Target, a Colletotrichum heterokaryon incompatibility protein (residues unprefixed): MEASYEYTSLPHSRATRLIRLYSDANKDAPLGCELREVSVDEPLPPYVALSYTWNGEEPSVKLKISASAGDDPAVTRILLITPNYAAALNVLRNSELVRQHELWVDAICINQACKDEKGAQVVMMATIYKEAEDVLIWLGSEWAPKT

Starting antibody Fv (heavy chain H:, light chain L:, each numbered sequentially): VH: EVQLQQSGPELVKPGASVKMSCKASGYTFTYYYMHWVKQKPGQGLEWIGYIKPKTGDTKYNEKFKGKATLTSDKSSSTAYMELSSLTSEDSAVYYCARGFPFRYWGQGTLVTVSA VL: DIVMTQSPATLSVTPGDRVSLSCRASQSVSFDVHWYRQKSHESPRLLIKYASILSSGIPSRFSGSGSGSDFTLSINSVEPEDVGVYYCQNTQNGTYTFGSGTKLEIK

The two are predicted to dock like this:
Amino acid sequence: MEASYEYTSLPHSRATRLIRLYSDANKDAPLGCELREVSVDEPLPPYVALSYTWNGEEPSVKLKISASAGDDPAVTRILLITPNYAAALNVLRNSELVRQHELWVDAICINQACKDEKGAQVVMMATIYKEAEDVLIWLGSEWAPKT
Amino acid sequence: EVQLQQSGPELVKPGASVKMSCKASGYTFTYYYMHWVKQKPGQGLEWIGYIKPKTGDTKYNEKFKGKATLTSDKSSSTAYMELSSLTSEDSAVYYCARGFPFRYWGQGTLVTVSA
Amino acid sequence: DIVMTQSPATLSVTPGDRVSLSCRASQSVSFDVHWYRQKSHESPRLLIKYASILSSGIPSRFSGSGSGSDFTLSINSVEPEDVGVYYCQNTQNGTYTFGSGTKLEIK
């Protein structure tokens, strides 16, 4: 049974979310991740920020979000992402970079349907990128480091 | 400040085992993999493997499977490497290194295998 | 397994020279190449990550370039403290392969 992923409110304006993208040797397998809340005022796990130029696509590809403790394991939570973004994540999901880092991605880590959260997160973006181990840019068919 | 403090030099006989340590400080130990690297005198660097301190999971360079065993102790923020069935080819400096890429390195542990 | 070939094996220079160190992978490794310098009796130090990103605290005279199979570390104006052995490292597919090293010396 599938249901839309429902964001919980961030506890404060200096909190954000990180994802752990699941690997799968079958590149046609559905994308999946764990999504969790973190505070930039506390020690952070290593993460990489992903940069992507929006190109007008509509979200249409399913990203499975793992259940939190206490959730019904029979319900699969789904967040829709654009096809080009799905392609970008498919390239990364089996890399050593993703095996050893969490990810920050504005389209996933920010509740885009909440105007107040979105505004607060935009203010935070400089800090989020500064605290990242690295920033990678999706070039349409490959990732490259930001210079 | 991130620091990786390794145990002191070891002089051991062929056929024996040795266990060395890498104590981490200045960061959350379970957030980063711990890697181990071998360097024979006057030679280059050779990756041995890593351990995930959070889970205990390991990955080894095939060359070192059966030679090296990696463990860690979350409560003391310490990673360990044991080398077994020592030969003169195991005489080297052994480094621990945090994370990926390897920004932080321990000072190295010299192992000398001598009859 | 991927072999990382470094050239030259030894490079003797005068302070102020611009130098380039080469690293070639036996097959494509995308941008998963990192560079380290090891001074005598010291642990290696990360200089460049992901082919071109300068590690924190590394002087701007260091730069990296390349992708695929050919990679270069450049030192704009060599200083005496740059003496040491330089290693490239591939991390594609979790193999963590180091090159054989380039020794940088001052004449």

Every structure and binding outcome here was computed rather than measured.

## Trial 1

The starting design, our first template, had no reliable pose and thus no assignable contacts. It received H:Y31→N (CDR-H1), H:F100→L (CDR-H3) and L:I53→L (CDR-L2). Per the model, binding moved downward. The variant, with two fewer aromatic rings, also lacked a reliable pose, leaving the decline unexplained.

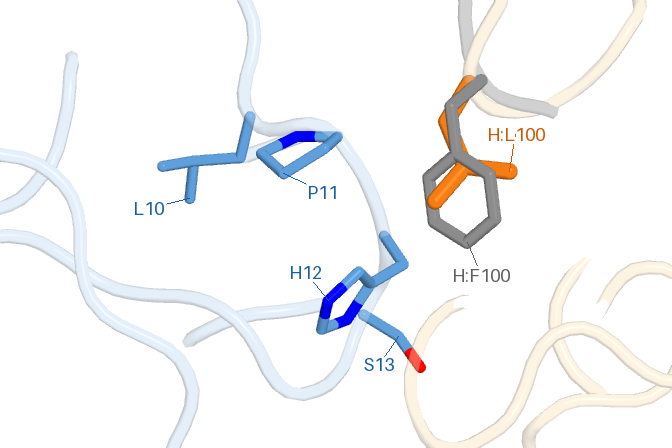
H:F100→L near target L10, P11 and H12, with the template overlaid on the variant's pose (old side chain gray, new orange, target blue). Throughout, dashed lines are the polar contacts of just the one model drawn; only those that persist from model to model count as bonds in the text.

## Trial 2

H:Y32→F removed a CDR-H1 hydroxyl, and L:N93→R added positive charge to CDR-L3. All told, the variant was predicted to bind more weakly. No dependable contacts showed why, and the template stayed.

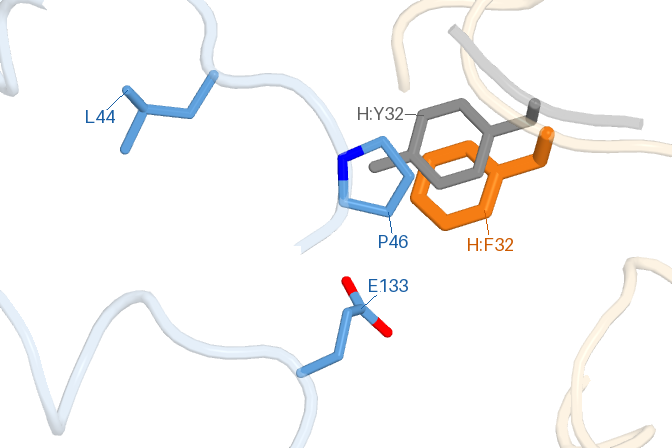
H:Y32→F beside target L44, P46 and E133.

## Trial 3

H:Y33→P in CDR-H1 joined H:F100→L and L:I53→L. With these present, modelled binding appeared diminished. Proline restricts the backbone, but its role could not be separated from the others'.

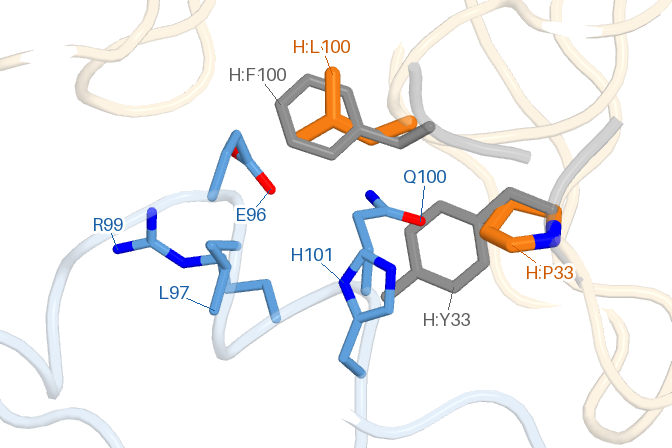
H:F100→L and H:Y33→P with target E96, R99 and Q100.

## Trial 4

H:T28→K and H:H35→Y enlarged two CDR-H1 side chains, while L:Y96→S removed a CDR-L3 ring. Predicted binding fell relative to the template. The pose remained too uncertain to suggest a cause.

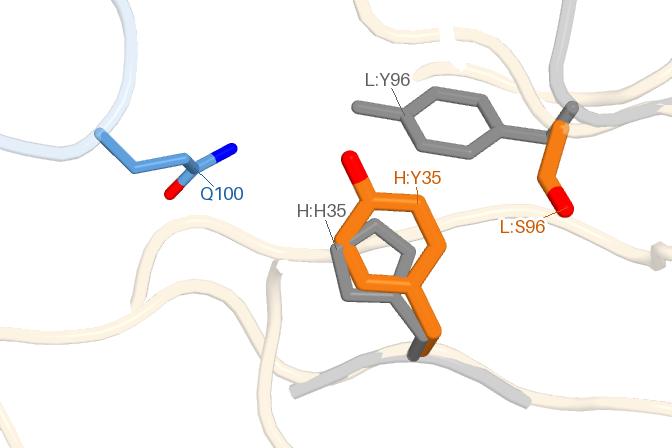
L:Y96→S and H:H35→Y near target Q100, with the template overlaid on the variant's pose.

## Trial 5

H:H35→Y, H:G99→H (CDR-H3) and L:S52→M (CDR-L2) added bulk to three loops. Overall, the variant bound more weakly in the model. Crowding was possible, though no trustworthy pose supported it.

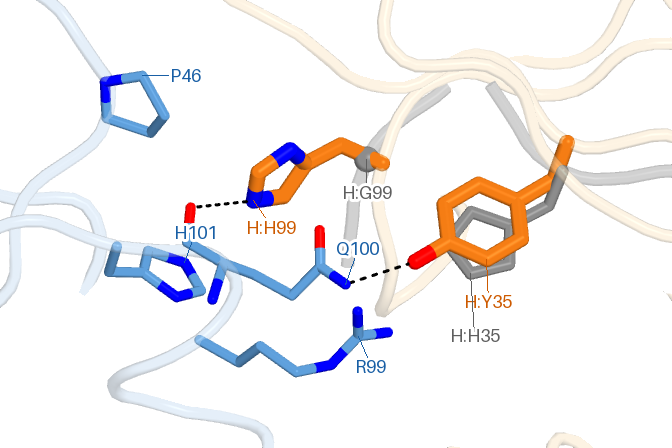
H:G99→H and H:H35→Y with target P46, Q100 and H101.

## Trial 6

H:Y33→N and L:Y96→M replaced two tyrosines, and H:G99→A added a methyl group. In their presence, predicted binding was reduced. Contacts again could not be assigned.

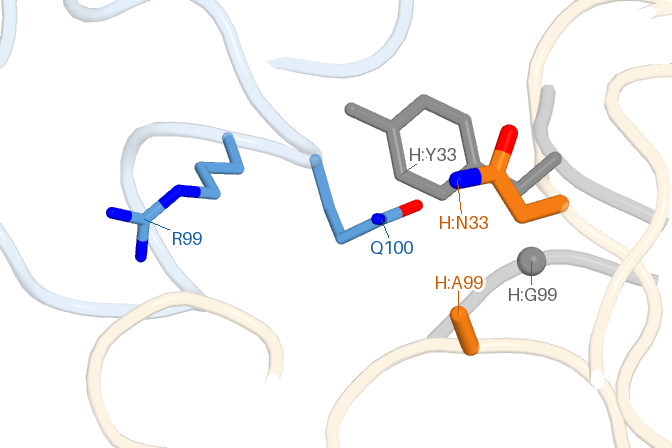
H:Y33→N and H:G99→A beside target R99 and Q100.

## Trial 7

L:S52→L made CDR-L2 more hydrophobic, and L:G94→N replaced a flexible CDR-L3 glycine. Per the model, binding dropped. No structural explanation emerged, and the starting design remained the template.

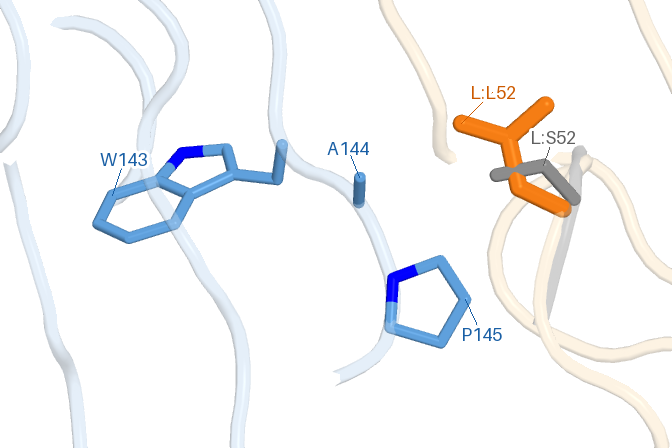
L:S52→L near target W143 and P145, with the template overlaid on the variant's pose.

## Trial 8

H:F100→L was combined with L:I53→M and L:T95→L (CDR-L3), all introducing nonpolar side chains. Altogether, the variant was predicted to bind less strongly. Its placement on the target was too doubtful to interpret.

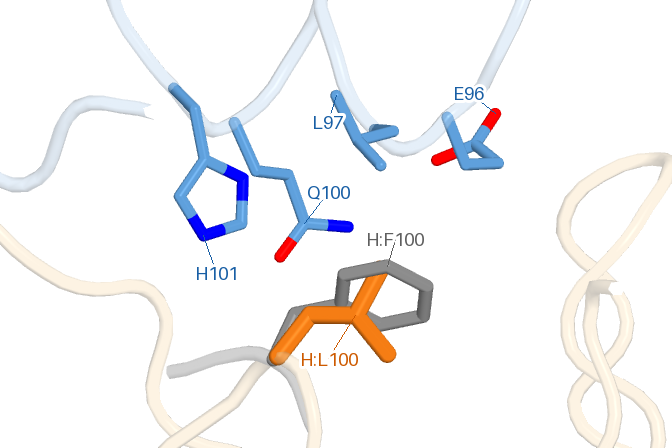
H:F100→L with target E96, L97, Q100 and H101.

## Trial 9

H:T28→F added a ring, L:K49→Y removed a framework charge, and L:Y50→N shrank the neighbouring CDR-L2 residue. With these substitutions, computed binding appeared weakened. The unsettled pose gave no reason.

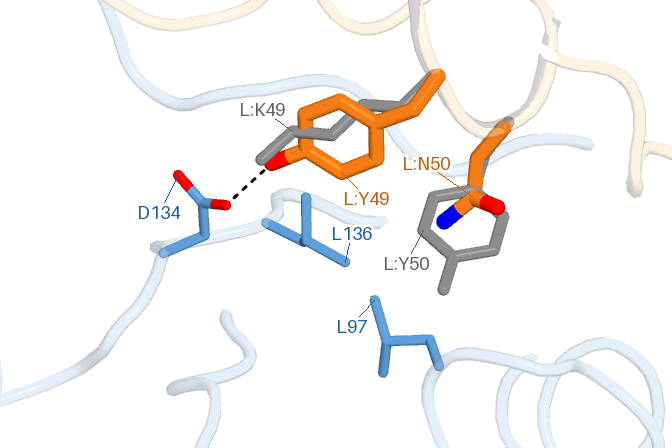
L:K49→Y and L:Y50→N near target L97, D134 and L136, with the template overlaid on the variant's pose.

## Trial 10

H:Y32→W, H:Y33→W and L:G94→Y introduced large aromatics. Modelled binding moved downward, so the template stayed. The extra ring surface produced no well-defined interface.

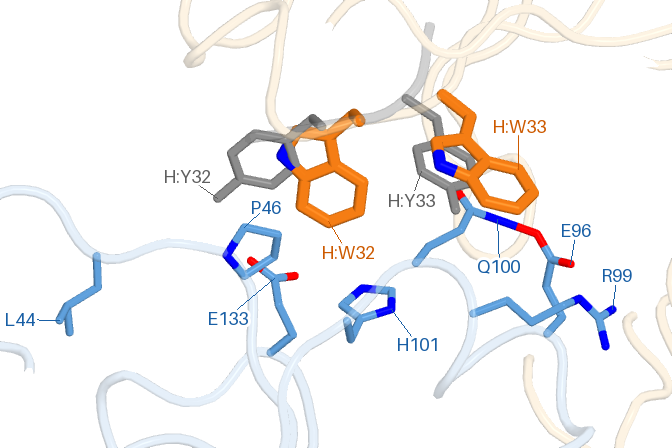
H:Y32→W and H:Y33→W with target P46, E96, Q100 and E133.

## Trial 11

H:F100→L was paired with L:S55→A in CDR-L2, neither old residue having assignable contacts. All told, the variant was predicted to bind more strongly and became the template.

A credible pose now emerged. H:L100 rested against E96 and Q100 on a target helix, and its backbone hydrogen-bonded to Q100 and H101. H:L100 may have fitted there more easily than a rigid ring, but it had also appeared in trials 1, 3 and 8, so any benefit depended on the accompanying substitutions. L:A55 made no consistent target contact, though an indirect contribution remained possible.

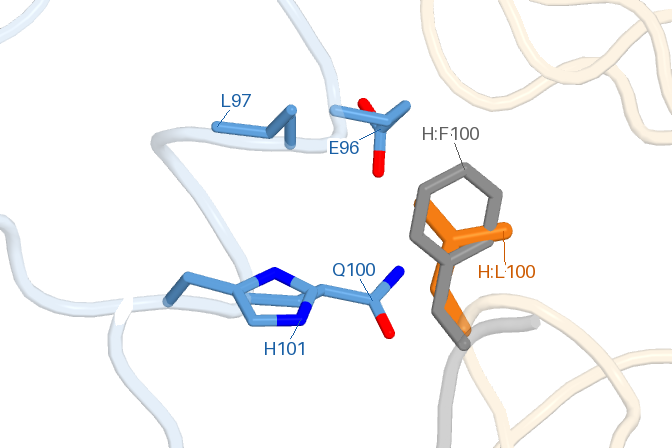
H:F100→L beside target E96, L97, Q100 and H101.

## Trial 12

The substitutions were H:Y33→K, L:S52→E and L:Y96→W. H:Y33 had hydrogen-bonded to the R99 backbone and leaned on Q100, while L:S52 grazed P145 and T147. L:Y96 had lain against E96 and hydrogen-bonded to E96 and Q100.

With these substitutions, predicted binding was greatly diminished, and the template stayed. The pose became unreliable. Tryptophan is bulkier than tyrosine and lacks its hydroxyl, so it may have disrupted the bonds to the helix, but it was not tested alone.

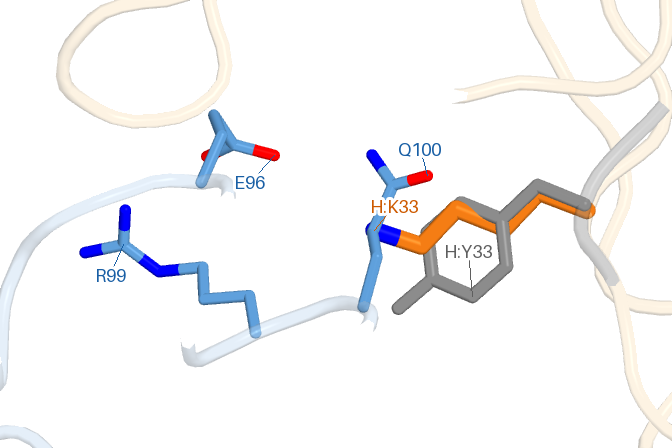
H:Y33→K near target E96, R99 and Q100, with the variant overlaid on the template's pose.

## Trial 13

This trial combined H:Y33→R, L:D32→E (CDR-L1) and L:S52→N. H:Y33 had engaged R99 and Q100, L:D32 had no persistent partner, and L:S52 had brushed P145 and T147. Per the model, binding moved upward, and all three were carried forward.

H:R33 formed a salt bridge with E96 and kept contact with Q100. L:E32 lay against S95 and E96 and hydrogen-bonded to the backbone of E96 and L97, while L:N52 met W143. Elsewhere, H:R98 gained a salt bridge with E133, L:F31 reached V91 and S95, and L:I53 lost P145.

Arginine plausibly complemented the acidic E96, and glutamate's extra methylene may have brought its carboxylate within reach of backbone amides at the helix's start. No single substitution could be credited.

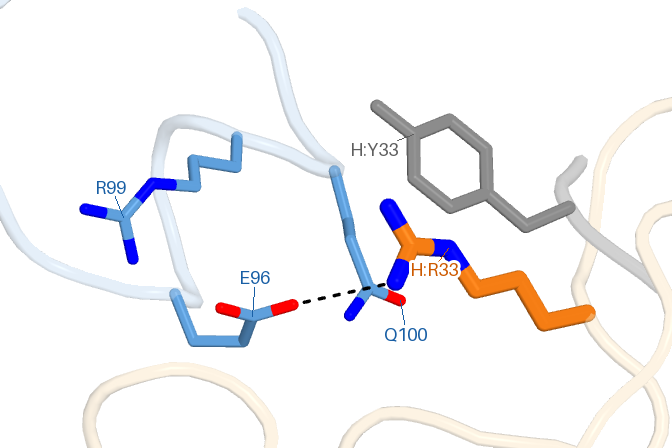
H:Y33→R with target E96, R99 and Q100.

## Trial 14

H:R33→P came with L:S30→D in CDR-L1. H:R33 had paired with E96 and touched Q100, whereas L:S30 only skimmed V91. Overall, the variant bound more weakly in the model and was not kept.

H:P33 scarcely reached Q100, and L:D30 had no stable contact. H:L100 lost its backbone hydrogen bond to H101, although L:I53 regained P145. Losing the salt bridge was a likely cost, with the added aspartate a possible contributor.

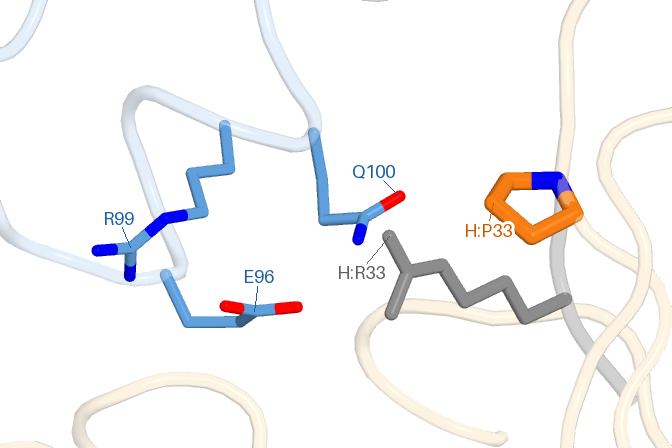
H:R33→P beside target E96, R99 and Q100.

## Trial 15

The substitutions were H:T28→I, L:I53→M and L:Q92→V (CDR-L3). Of the old residues, only L:I53 had a consistent contact, with L136. In the presence of all three, predicted binding appeared enhanced, and the variant became the template.

H:I28 settled against P43 in a target loop, and L:M53 spanned strand residues D134, L136 and P145. L:V92 found no regular partner, and the H:L100 backbone bond to H101 was lost. Broader nonpolar contact probably outweighed that loss. Flexible methionine seemed to suit the strands in this pose, although it had not been enough in trial 8.

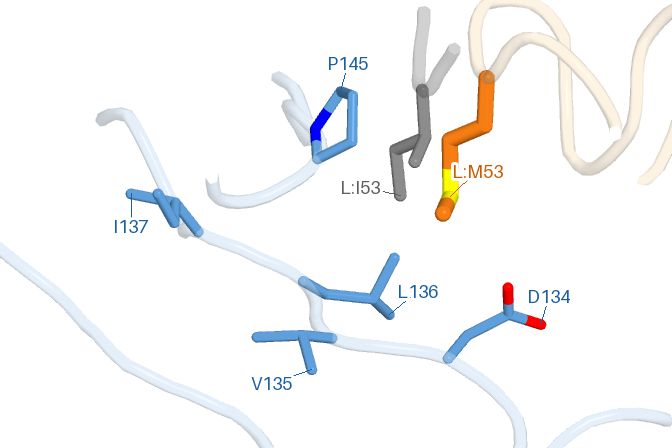
L:I53→M with target D134, L136 and P145.

## Trial 16

H:R33→P and L:S30→D were applied to the updated template, where H:R33 still engaged E96 and Q100 and L:S30 grazed V91. Per the model, binding fell sharply, and the template stayed.

H:P33 touched Q100 but could form no salt bridge, and L:D30 merely brushed V91. L:F31 lost S95 and L:N52 lost a hydrogen bond to the W143 backbone, while L:Y96 gained contact with E96. The repeated decline supported a role for the charge pair, and the light-chain losses may have deepened it.

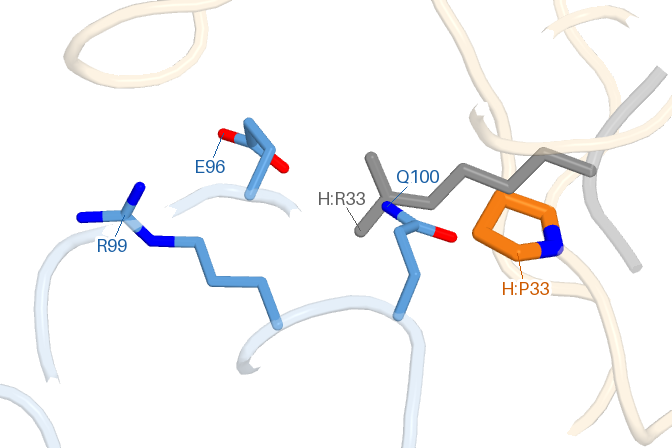
H:R33→P with target E96, R99 and Q100.

## Trial 17

H:I28→M, H:Y32→V and H:L100→K were made together. H:I28 had touched P43, H:Y32 had lain against P46 and E133 and hydrogen-bonded to the latter, and H:L100 had rested on E96 and Q100.

All told, the variant was predicted to bind far more weakly and was dropped. No reliable pose remained. Valine lacked tyrosine's reach and hydroxyl, and lysine may have been costly to bury even near E96, but their effects could not be separated.

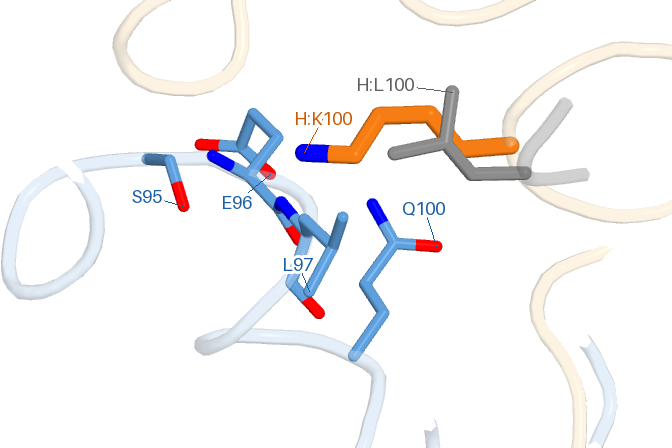
H:L100→K near target E96, L97 and Q100, with the variant overlaid on the template's pose.

## Final design

The best design came from trial 15. Its predicted binding was far better than the start's, with moderate confidence in the interface. It carried H:T28→I, H:Y33→R, H:F100→L, L:D32→E, L:S52→N, L:I53→M, L:S55→A and L:Q92→V.

Final sequence: VH: EVQLQQSGPELVKPGASVKMSCKASGYIFTYYRMHWVKQKPGQGLEWIGYIKPKTGDTKYNEKFKGKATLTSDKSSSTAYMELSSLTSEDSAVYYCARGLPFRYWGQGTLVTVSA VL: DIVMTQSPATLSVTPGDRVSLSCRASQSVSFEVHWYRQKSHESPRLLIKYANMLASGIPSRFSGSGSGSDFTLSINSVEPEDVGVYYCQNTVNGTYTFGSGTKLEIK

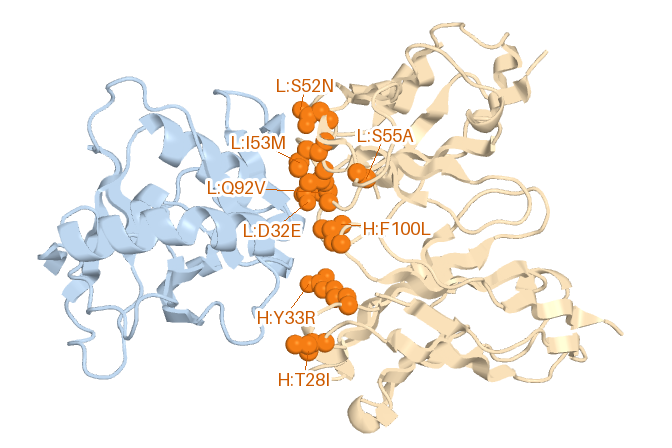
The final complex, with the target pale blue, the binder pale orange and side chains differing from the start as orange spheres.

## What the predictions favored

Substitutions always came in groups, so these preferences were inferred. At the target helix bearing E96 and Q100, the predictions favored arginine at H:33 for a salt bridge, leucine at H:100 for packing, glutamate at L:32 to reach the backbone, and tyrosine at L:96 to hydrogen-bond with Q100.

Around it, they favored nonpolar and aromatic side chains: H:I28, H:Y31 and H:Y32 along the P43–P46 loop, L:F31 against V91, L92 and W143, L:Y50 on L97, and L:M53 across the strands. Polar pairings completed the interface, joining H:Y32 to E133, L:K49 to D134 and L:N52 to the W143 backbone.

They disfavored combinations that put proline at H:33, put lysine at H:100, or replaced the hydrogen-bonding tyrosines at H:32 and L:96.